Client: The target is a RusA family crossover junction endodeoxyribonuclease from Actinomycetes: MTSLWVPGHPAPQGSKRHIGGGRMIESSKALKPWRSLVALRARAAGFNLAPGPVAVSTEFVLRRPASAPKTSHVHAIRRPDVDKLVRAILDALTGIAYVDDSQVTHLYAGKRLAVSGEPSGALITVRSLA

The starting nanobody, numbered sequentially along its chain, is: QVQLVESGGGLVQPGGSLRLSCAASGFTLSNSFMNWYRQVPGQGLEWVTSIFDDDDPTYADSVKGRFTVSRDNPKSTVSLQMNSLKPEDTGVYYCMALGAFDRPFDHWGQGTQVTVSS

Backbone model:
């Protein structure tokens, strides 16, 4: 079992927008830099390609909106969607933790907002089930 | 079941020191992302420090150089050494384990009160 904390700003994957003529593009400009950082950190942490089924856990700490009340508990109930955050991680780990993300048979995920002063990022854990 | 229990809080004069302890049970402390937060009256919850790897803890700017977090995996404890305490450090201090593989939710302790006052 290998775990990794990646500091940064988690970006969603699979959010599309129309640009006319029936064409669509990825909405998040931050996606490629985020996936590259995740992949770089995963290689440095010594993830190995699993030959069989794996379980993946992703816990996201998201940046607190500037408009959030200082003294109130604020839940992460706005975009980005947790499943799109997971998609970015699973694709970033392909070729590092597993050959194909179809090997991921168990998936756990959560998201919350950072509290005052807390760095944002993602805690990623991969366990081989074979 | 997962349980976190903080201890070591109390009343101390400005400039004094306290050592908080967080006893963890029901999970393996190694490879866990462990955190300290504080609830300051009227200001909400603030992050204080995180430790994931024994060699690379991180600290809020307001406590850097004064606070030291450490982890004792065999004893299943996380400690927070607080030196040069200021009135602004007053609050309820919480230990937290970030959600992990077999425990998908964050787990919080009940908190320990730290009061820095003349």
């Amino acid at each position: 079992m290998t775990s990794l904390w990646v500091p940064g700003h988690p970006a969603p994957q699979g959010s599309k927008r129309h640009i006319g003529g029936g064409r669509m593009i990825e909405s998040s400009k931050a996606l490629k830099p985020w996936r590259s950082l995740v992949a770089l950190r995963a290689r440095a942490a010594g993830f190995n390609l699993a030959p069989g089924p794996v379980a993946v856990s992703t816990e996201f700490v998201l940046r607190r909106p500037a408009s959030a009340p200082k003294t109130s508990h604020v839940h992460a109930i706005r975009r980005p969607d947790v499943d799109k955050l997971v998609r970015a991680i699973l694709d970033a780990l392909t070729g590092i933790a597993y050959v194909d993300d179809s090997q991921v048979t168990h998936l756990y995920a959560g998201k919350r907002l950072a509290v005052s002063g807390e760095p944002s990022g993602a805690l990623i854990t991969v366990r081989s089930l074979a | 079941q997962v349980q976190l229990v903080e201890s070591g809080g109390g009343l101390v004069q400005p400039g004094g020191s306290l050592r908080l302890s967080c006893a963890a049970s029901g999970f393996t402390l190694s490879n866990s992302f462990m955190n300290w937060y504080r609830q300051v009256p009227g200001q909400g919850l603030e992050w204080v420090t995180s430790i994931f790897d024994d060699d690379d803890p991180t600290y809020a700017d307001s406590v850097k150089g004064r606070f030291t977090v450490s982890r004792d995996n065999p004893k299943s404890t996380v400690s927070l050494q607080m030196n040069s305490l200021k009135p602004e450090d007053t609050g309820v201090y919480y230990c937290m384990a970030l959600g992990a593989f077999d425990r998908p939710f964050d787990h919080w302790g009940q908190g320990t009160q730290v009061t820095v006052s003349s």

Consultant: All structures and binding effects here come from computed models of the complex, not from measurements.

Client: What does F33G+F101H do? The binder's Phe33, in CDR1, rests on target Trp5 and Leu123, and its Phe101, in CDR3, on target Ala55, Ser57, Tyr108 and Arg127.

Consultant: It is predicted to be very harmful. No reliable binding arrangement emerges, perhaps because both substitutions reduce hydrophobic cover over the target's strands.

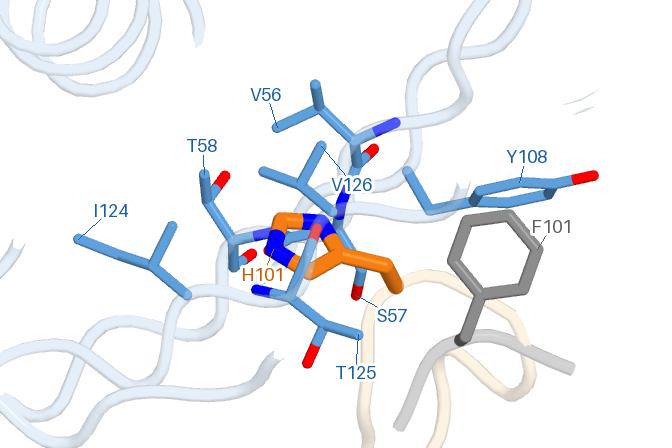
F101H overlaid on the parent pose, with the old side chain gray, the new one orange and target residues, including Ser57 and Tyr108, blue. Throughout, dashed lines are the polar contacts of just the one model drawn; only those that persist from model to model count as bonds in the text.

Client: And D55G? The binder's Asp55, in CDR2, has no consistent target contact.

Consultant: This mutant scores far below the parent sequence and cannot be placed with confidence. Contacts don't explain that, though glycine may loosen the loop.

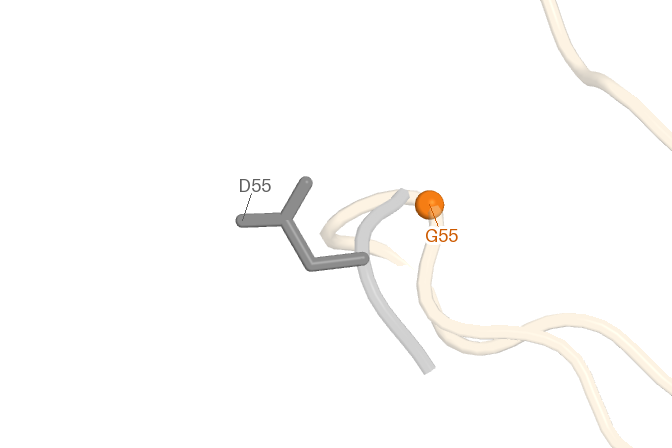
D55G overlaid on the parent pose, with no target residue near enough to draw.

Client: What about F33L+D106R? Binder Phe33 touches target Trp5 and Leu123, while Asp106 in CDR3 forms a salt bridge with target Arg112 near target Glu59.

Consultant: It is predicted to improve binding greatly and becomes the parent sequence. Binder Leu33 keeps target Trp5, and binder Asn31 gains contacts with target Met1 and Ser3. The new Arg106 lies against target Arg112 despite their like charges. Relieving repulsion from Glu59 may help, but neither substitution is isolated.

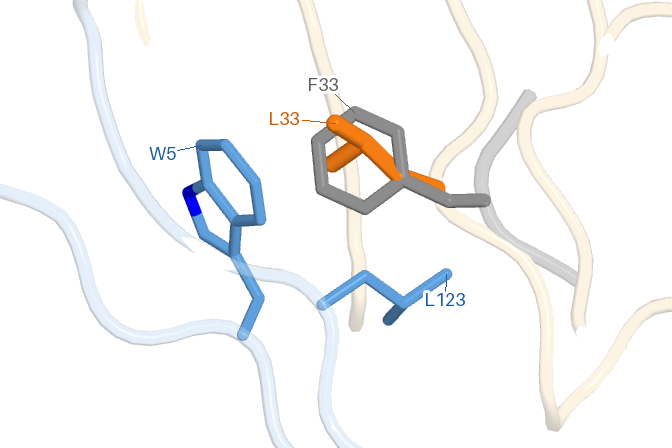
F33L beside target Trp5 and Leu123.

Client: How does F52Y fare? Phe52, in the binder's CDR2, covers target Ser3, Leu4, Trp5 and Leu123.

Consultant: It is predicted to impair binding. Tyrosine adds hydrogen bonds to target Ser3 and Leu4, but the backbone bond between binder Trp47 and target Ser116 disappears. Accommodating the hydroxyl may displace the framework.

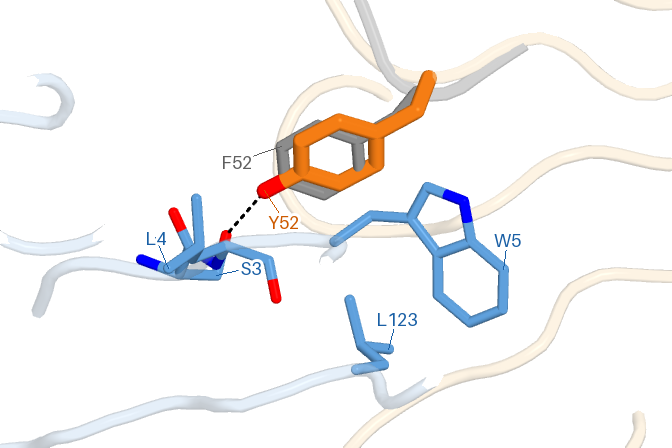
F52Y with target Ser3, Leu4, Trp5 and Leu123.

Client: And N31Y+F52E? Binder Asn31, in CDR1, touches target Met1 and hydrogen-bonds to target Ser3, on the strand under binder Phe52.

Consultant: The pair is predicted to be severely damaging, leaving no dependable pose. A charge on that largely hydrophobic patch is a plausible cause, although tyrosine's bulk could contribute.

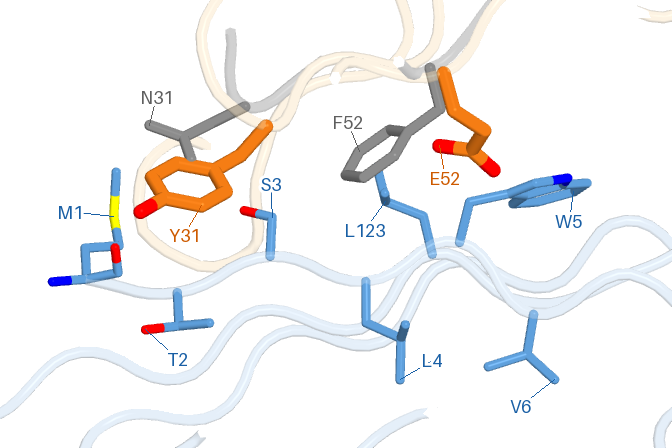
N31Y+F52E overlaid on the parent pose near target Met1, Ser3, Trp5 and Leu123.

Client: What if those same two residues become N31Q+F52L?

Consultant: That scores below the parent sequence. Binder Gln31 still bonds to target Ser3, but neither Leu52 nor Leu33 of the binder reaches target Trp5, and framework Leu45 loses target Val115. Uncovering the tryptophan may be the main cost.

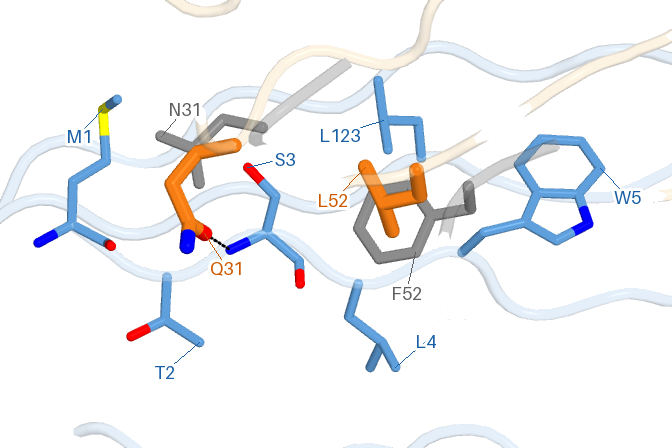
N31Q+F52L with target Met1, Ser3, Trp5 and Leu123.

Client: What about L98Y+F101Q in CDR3? Binder Leu98 touches target Glu59 and Leu123, while binder Phe101 spans a patch including target Ser57, Tyr108, Thr125 and Arg127.

Consultant: This is predicted to be helpful and is carried forward. Binder Tyr98 keeps leucine's contacts and hydrogen-bonds to target Arg112. Binder Gln101 only grazes the surface, but its neighbor Asp102 gains a salt bridge with target Arg127, and binder Arg103 meets target Tyr108. The loop seems to trade one large anchor for several smaller contacts.

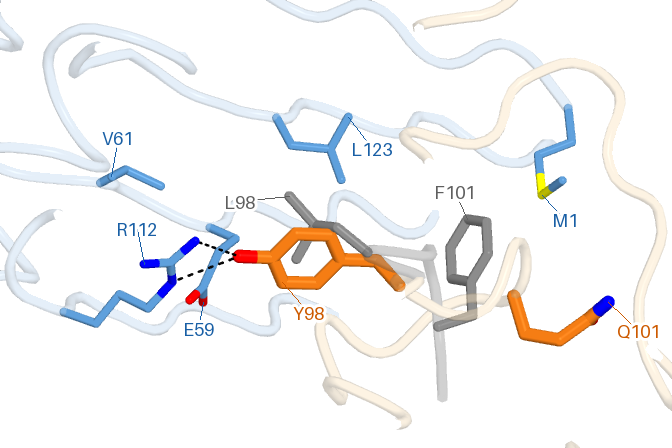
L98Y+F101Q near target Met1, Glu59, Arg112 and Leu123, with the old binder overlaid on the new pose.

Client: And L33I+Y98Q? Binder Leu33 now touches target Trp5 and Leu123, and binder Tyr98 meets target Glu59, Arg112 and Leu123.

Consultant: It scores far below the parent sequence, with no convincing complex. Changing two residues that share target Leu123 may disrupt the packing there.

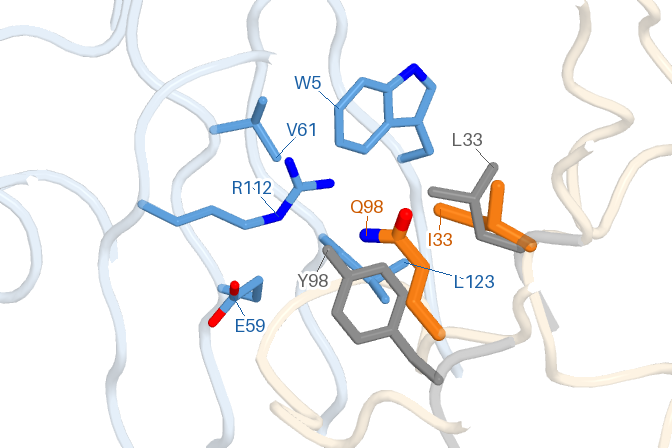
L33I+Y98Q overlaid on the parent pose beside target Trp5, Glu59, Arg112 and Leu123.

Client: What does L33F+R106S do? Binder Leu33 sits on target Trp5 and Leu123, and binder Arg106 against target Arg112.

Consultant: It is predicted to impair binding sharply. The pose becomes uncertain even though a like-charge pairing is removed. Phenylalanine may fit poorly here, or arginine's packing may matter.

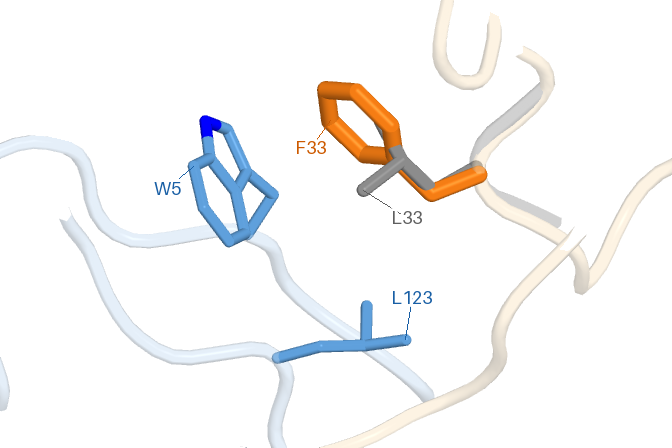
L33F overlaid on the parent pose with target Trp5 and Leu123.

Client: How about F52Y+D102L? Binder Phe52 covers the target's Trp5 strand and Leu123, while binder Asp102 touches target Tyr108 and pairs with target Arg127.

Consultant: This mutant is predicted to be very harmful. Tyrosine again bonds to the target backbone but leaves target Leu123, and binder Leu102 finds no lasting partner. Losing the salt bridge probably compounds an unfavorable tyrosine.

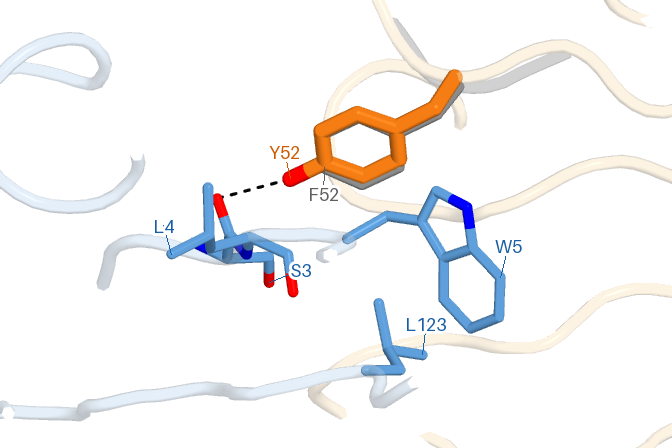
F52Y beside target Ser3, Leu4, Trp5 and Leu123.

Client: And L33V+P104F? Binder Leu33 contacts target Trp5 and Leu123, and Pro104 in CDR3 rests on target Glu59 and Tyr108.

Consultant: It scores far below the parent sequence. Valine only brushes target Leu123, the new phenylalanine moves onto that residue, and binder Phe52 loses target Ser3 and Leu4. Valine may be too short, and proline may be shaping the loop.

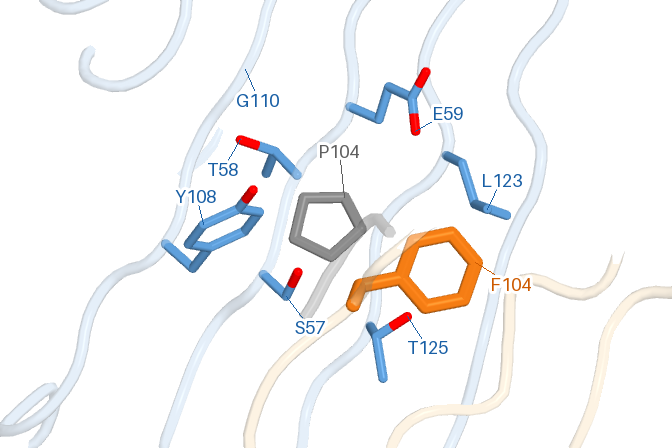
P104F among target Glu59, Tyr108 and Leu123.

Client: What about Y98Q alone, replacing the binder tyrosine that touches target Glu59 and Leu123 and bonds to target Arg112?

Consultant: It is predicted to be highly damaging, and no trustworthy pose remains. In this parent sequence, the ring apparently helps seat CDR3.

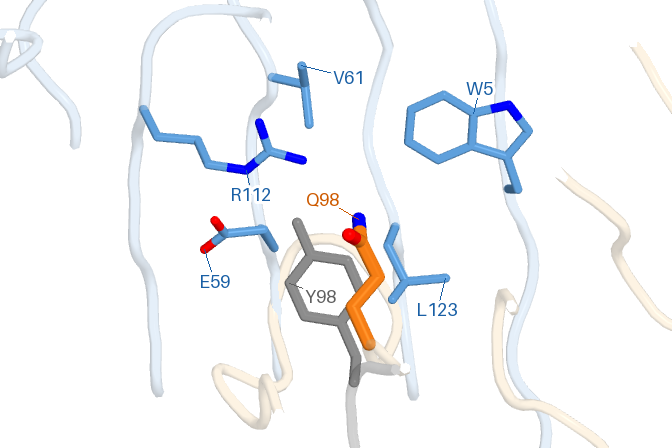
Y98Q overlaid on the parent pose near target Glu59, Arg112 and Leu123.

Client: And F52Y+Y98R, changing two binder rings that both touch target Leu123?

Consultant: The mutant scores far below the parent sequence and has no well-defined placement. F52Y was already unfavorable alone, and the new arginine might be repelled by target Arg112.

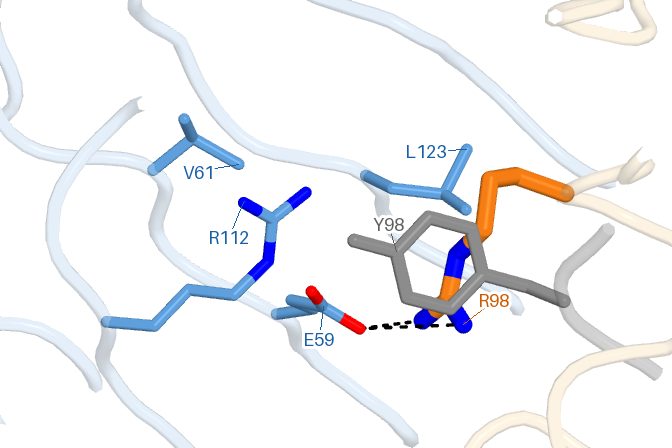
Y98R with target Glu59, Val61, Arg112 and Leu123.

Client: What does Y98D+D102K do? Binder Tyr98 bonds to target Arg112, and binder Asp102 pairs with target Arg127.

Consultant: It is predicted to impair binding heavily, and the pose shifts. Binder Asp98 forms a salt bridge with target Arg112 but sits near the target's negative Glu59, while binder Lys102 makes no stable contact. Repulsion at both sites could be responsible.

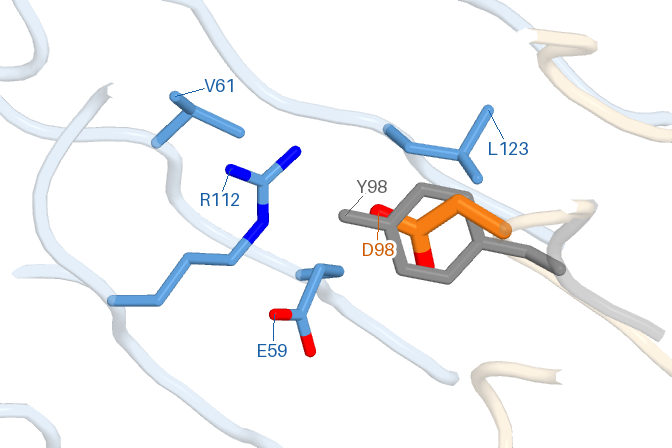
Y98D with target Glu59, Val61, Arg112 and Leu123.

Client: How about F52L+R106N? Binder Phe52 lies over target Ser3, Leu4, Trp5 and Leu123, and binder Arg106 against target Arg112.

Consultant: It is predicted to be very harmful, with no credible arrangement of the complex. Both side chains shrink, so lost packing is a reasonable guess.

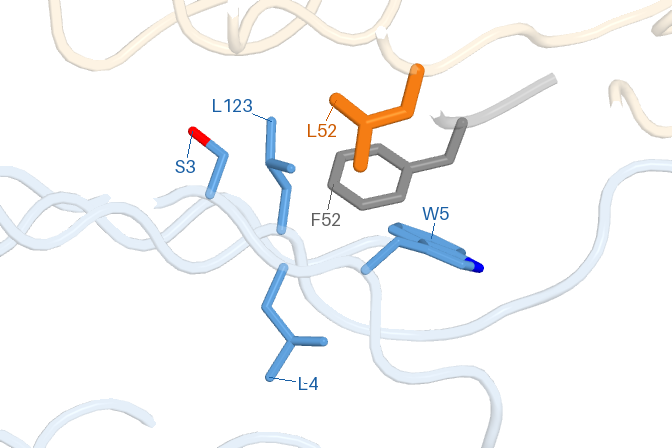
F52L beside target Ser3, Leu4, Trp5 and Leu123.

Client: And D55Q+D102E? Binder Asp55 has no regular partner, while binder Asp102 contacts target Tyr108 and Arg127.

Consultant: The pair is predicted to be advantageous and becomes the parent sequence. Binder Gln55 hydrogen-bonds to the backbone of target Trp5, and binder Ala100 meets target Thr125, though binder Glu102 only skims aspartate's former partners. The new bond may outweigh that loss, but the two effects cannot be separated.

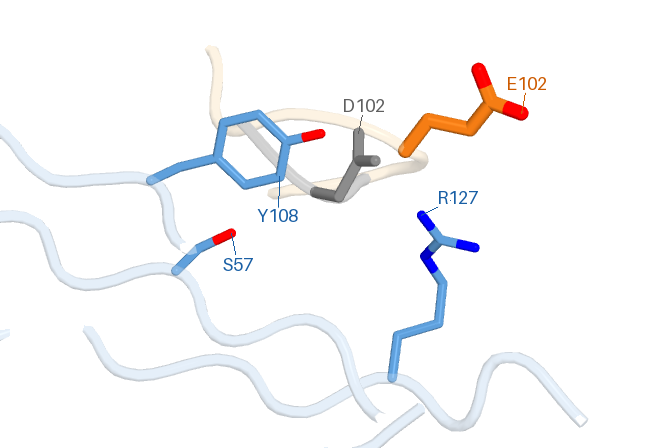
D102E near target Ser57, Tyr108 and Arg127.

Client: What does Y98Q do in this parent sequence? Binder Tyr98 now bonds to target Arg112 and lies against both it and target Leu123.

Consultant: It scores above the parent sequence and is kept. Glutamine preserves the hydrogen bond and the Leu123 contact, and binder Arg106 regains packing against target Arg112 that the previous step had lost. The same substitution was predicted to be highly damaging before D55Q+D102E, so that pair may steady the binder enough to make the ring dispensable.

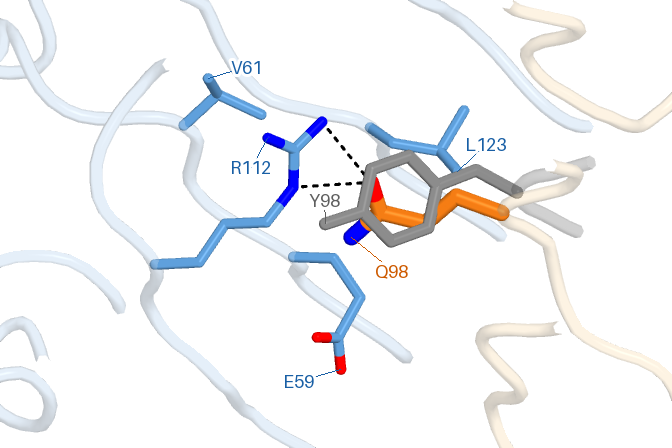
Y98Q with target Glu59, Val61, Arg112 and Leu123.

Client: Which design is best overall?

Consultant: That last mutant, which differs from the start by F33L+D55Q+L98Q+F101Q+D102E+D106R. It scores far above the starting nanobody and has a confidently predicted interface: QVQLVESGGGLVQPGGSLRLSCAASGFTLSNSLMNWYRQVPGQGLEWVTSIFDDQDPTYADSVKGRFTVSRDNPKSTVSLQMNSLKPEDTGVYYCMAQGAQERPFRHWGQGTQVTVSS

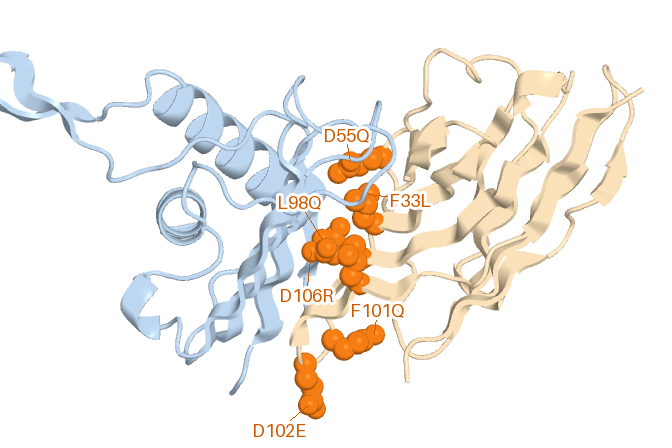
The final complex, with the target pale blue, the binder pale orange and side chains that differ from the start as orange spheres.

Client: So what does this target want from a binder?

Consultant: The predictions favor hydrophobic cover around target Trp5 and Leu123, supplied by binder Phe52 and Leu33. Beside them, the binder's neutral polar Asn31 and Gln55 hydrogen-bond to the strand carrying Trp5. Framework Tyr37, Leu45 and Trp47, never varied, hold the target loop from Val115 to Pro119.

In CDR3, they favor an uncharged hydrogen-bond partner for target Arg112 at position 98, either tyrosine or glutamine depending on the surrounding sequence. They also favor an acidic residue at 102 near target Arg127, binder Arg103 and Pro104 against target Tyr108, and arginine at 106, although none of these was varied alone.

The models argue against replacing binder Phe52, even with tyrosine. Mutants with a charge at 98, or isoleucine or valine at 33, also fare badly, though always alongside a second substitution. Extra hydrogen bonds do not guarantee better predicted binding, and a substitution rejected in one parent sequence can be worth revisiting in another.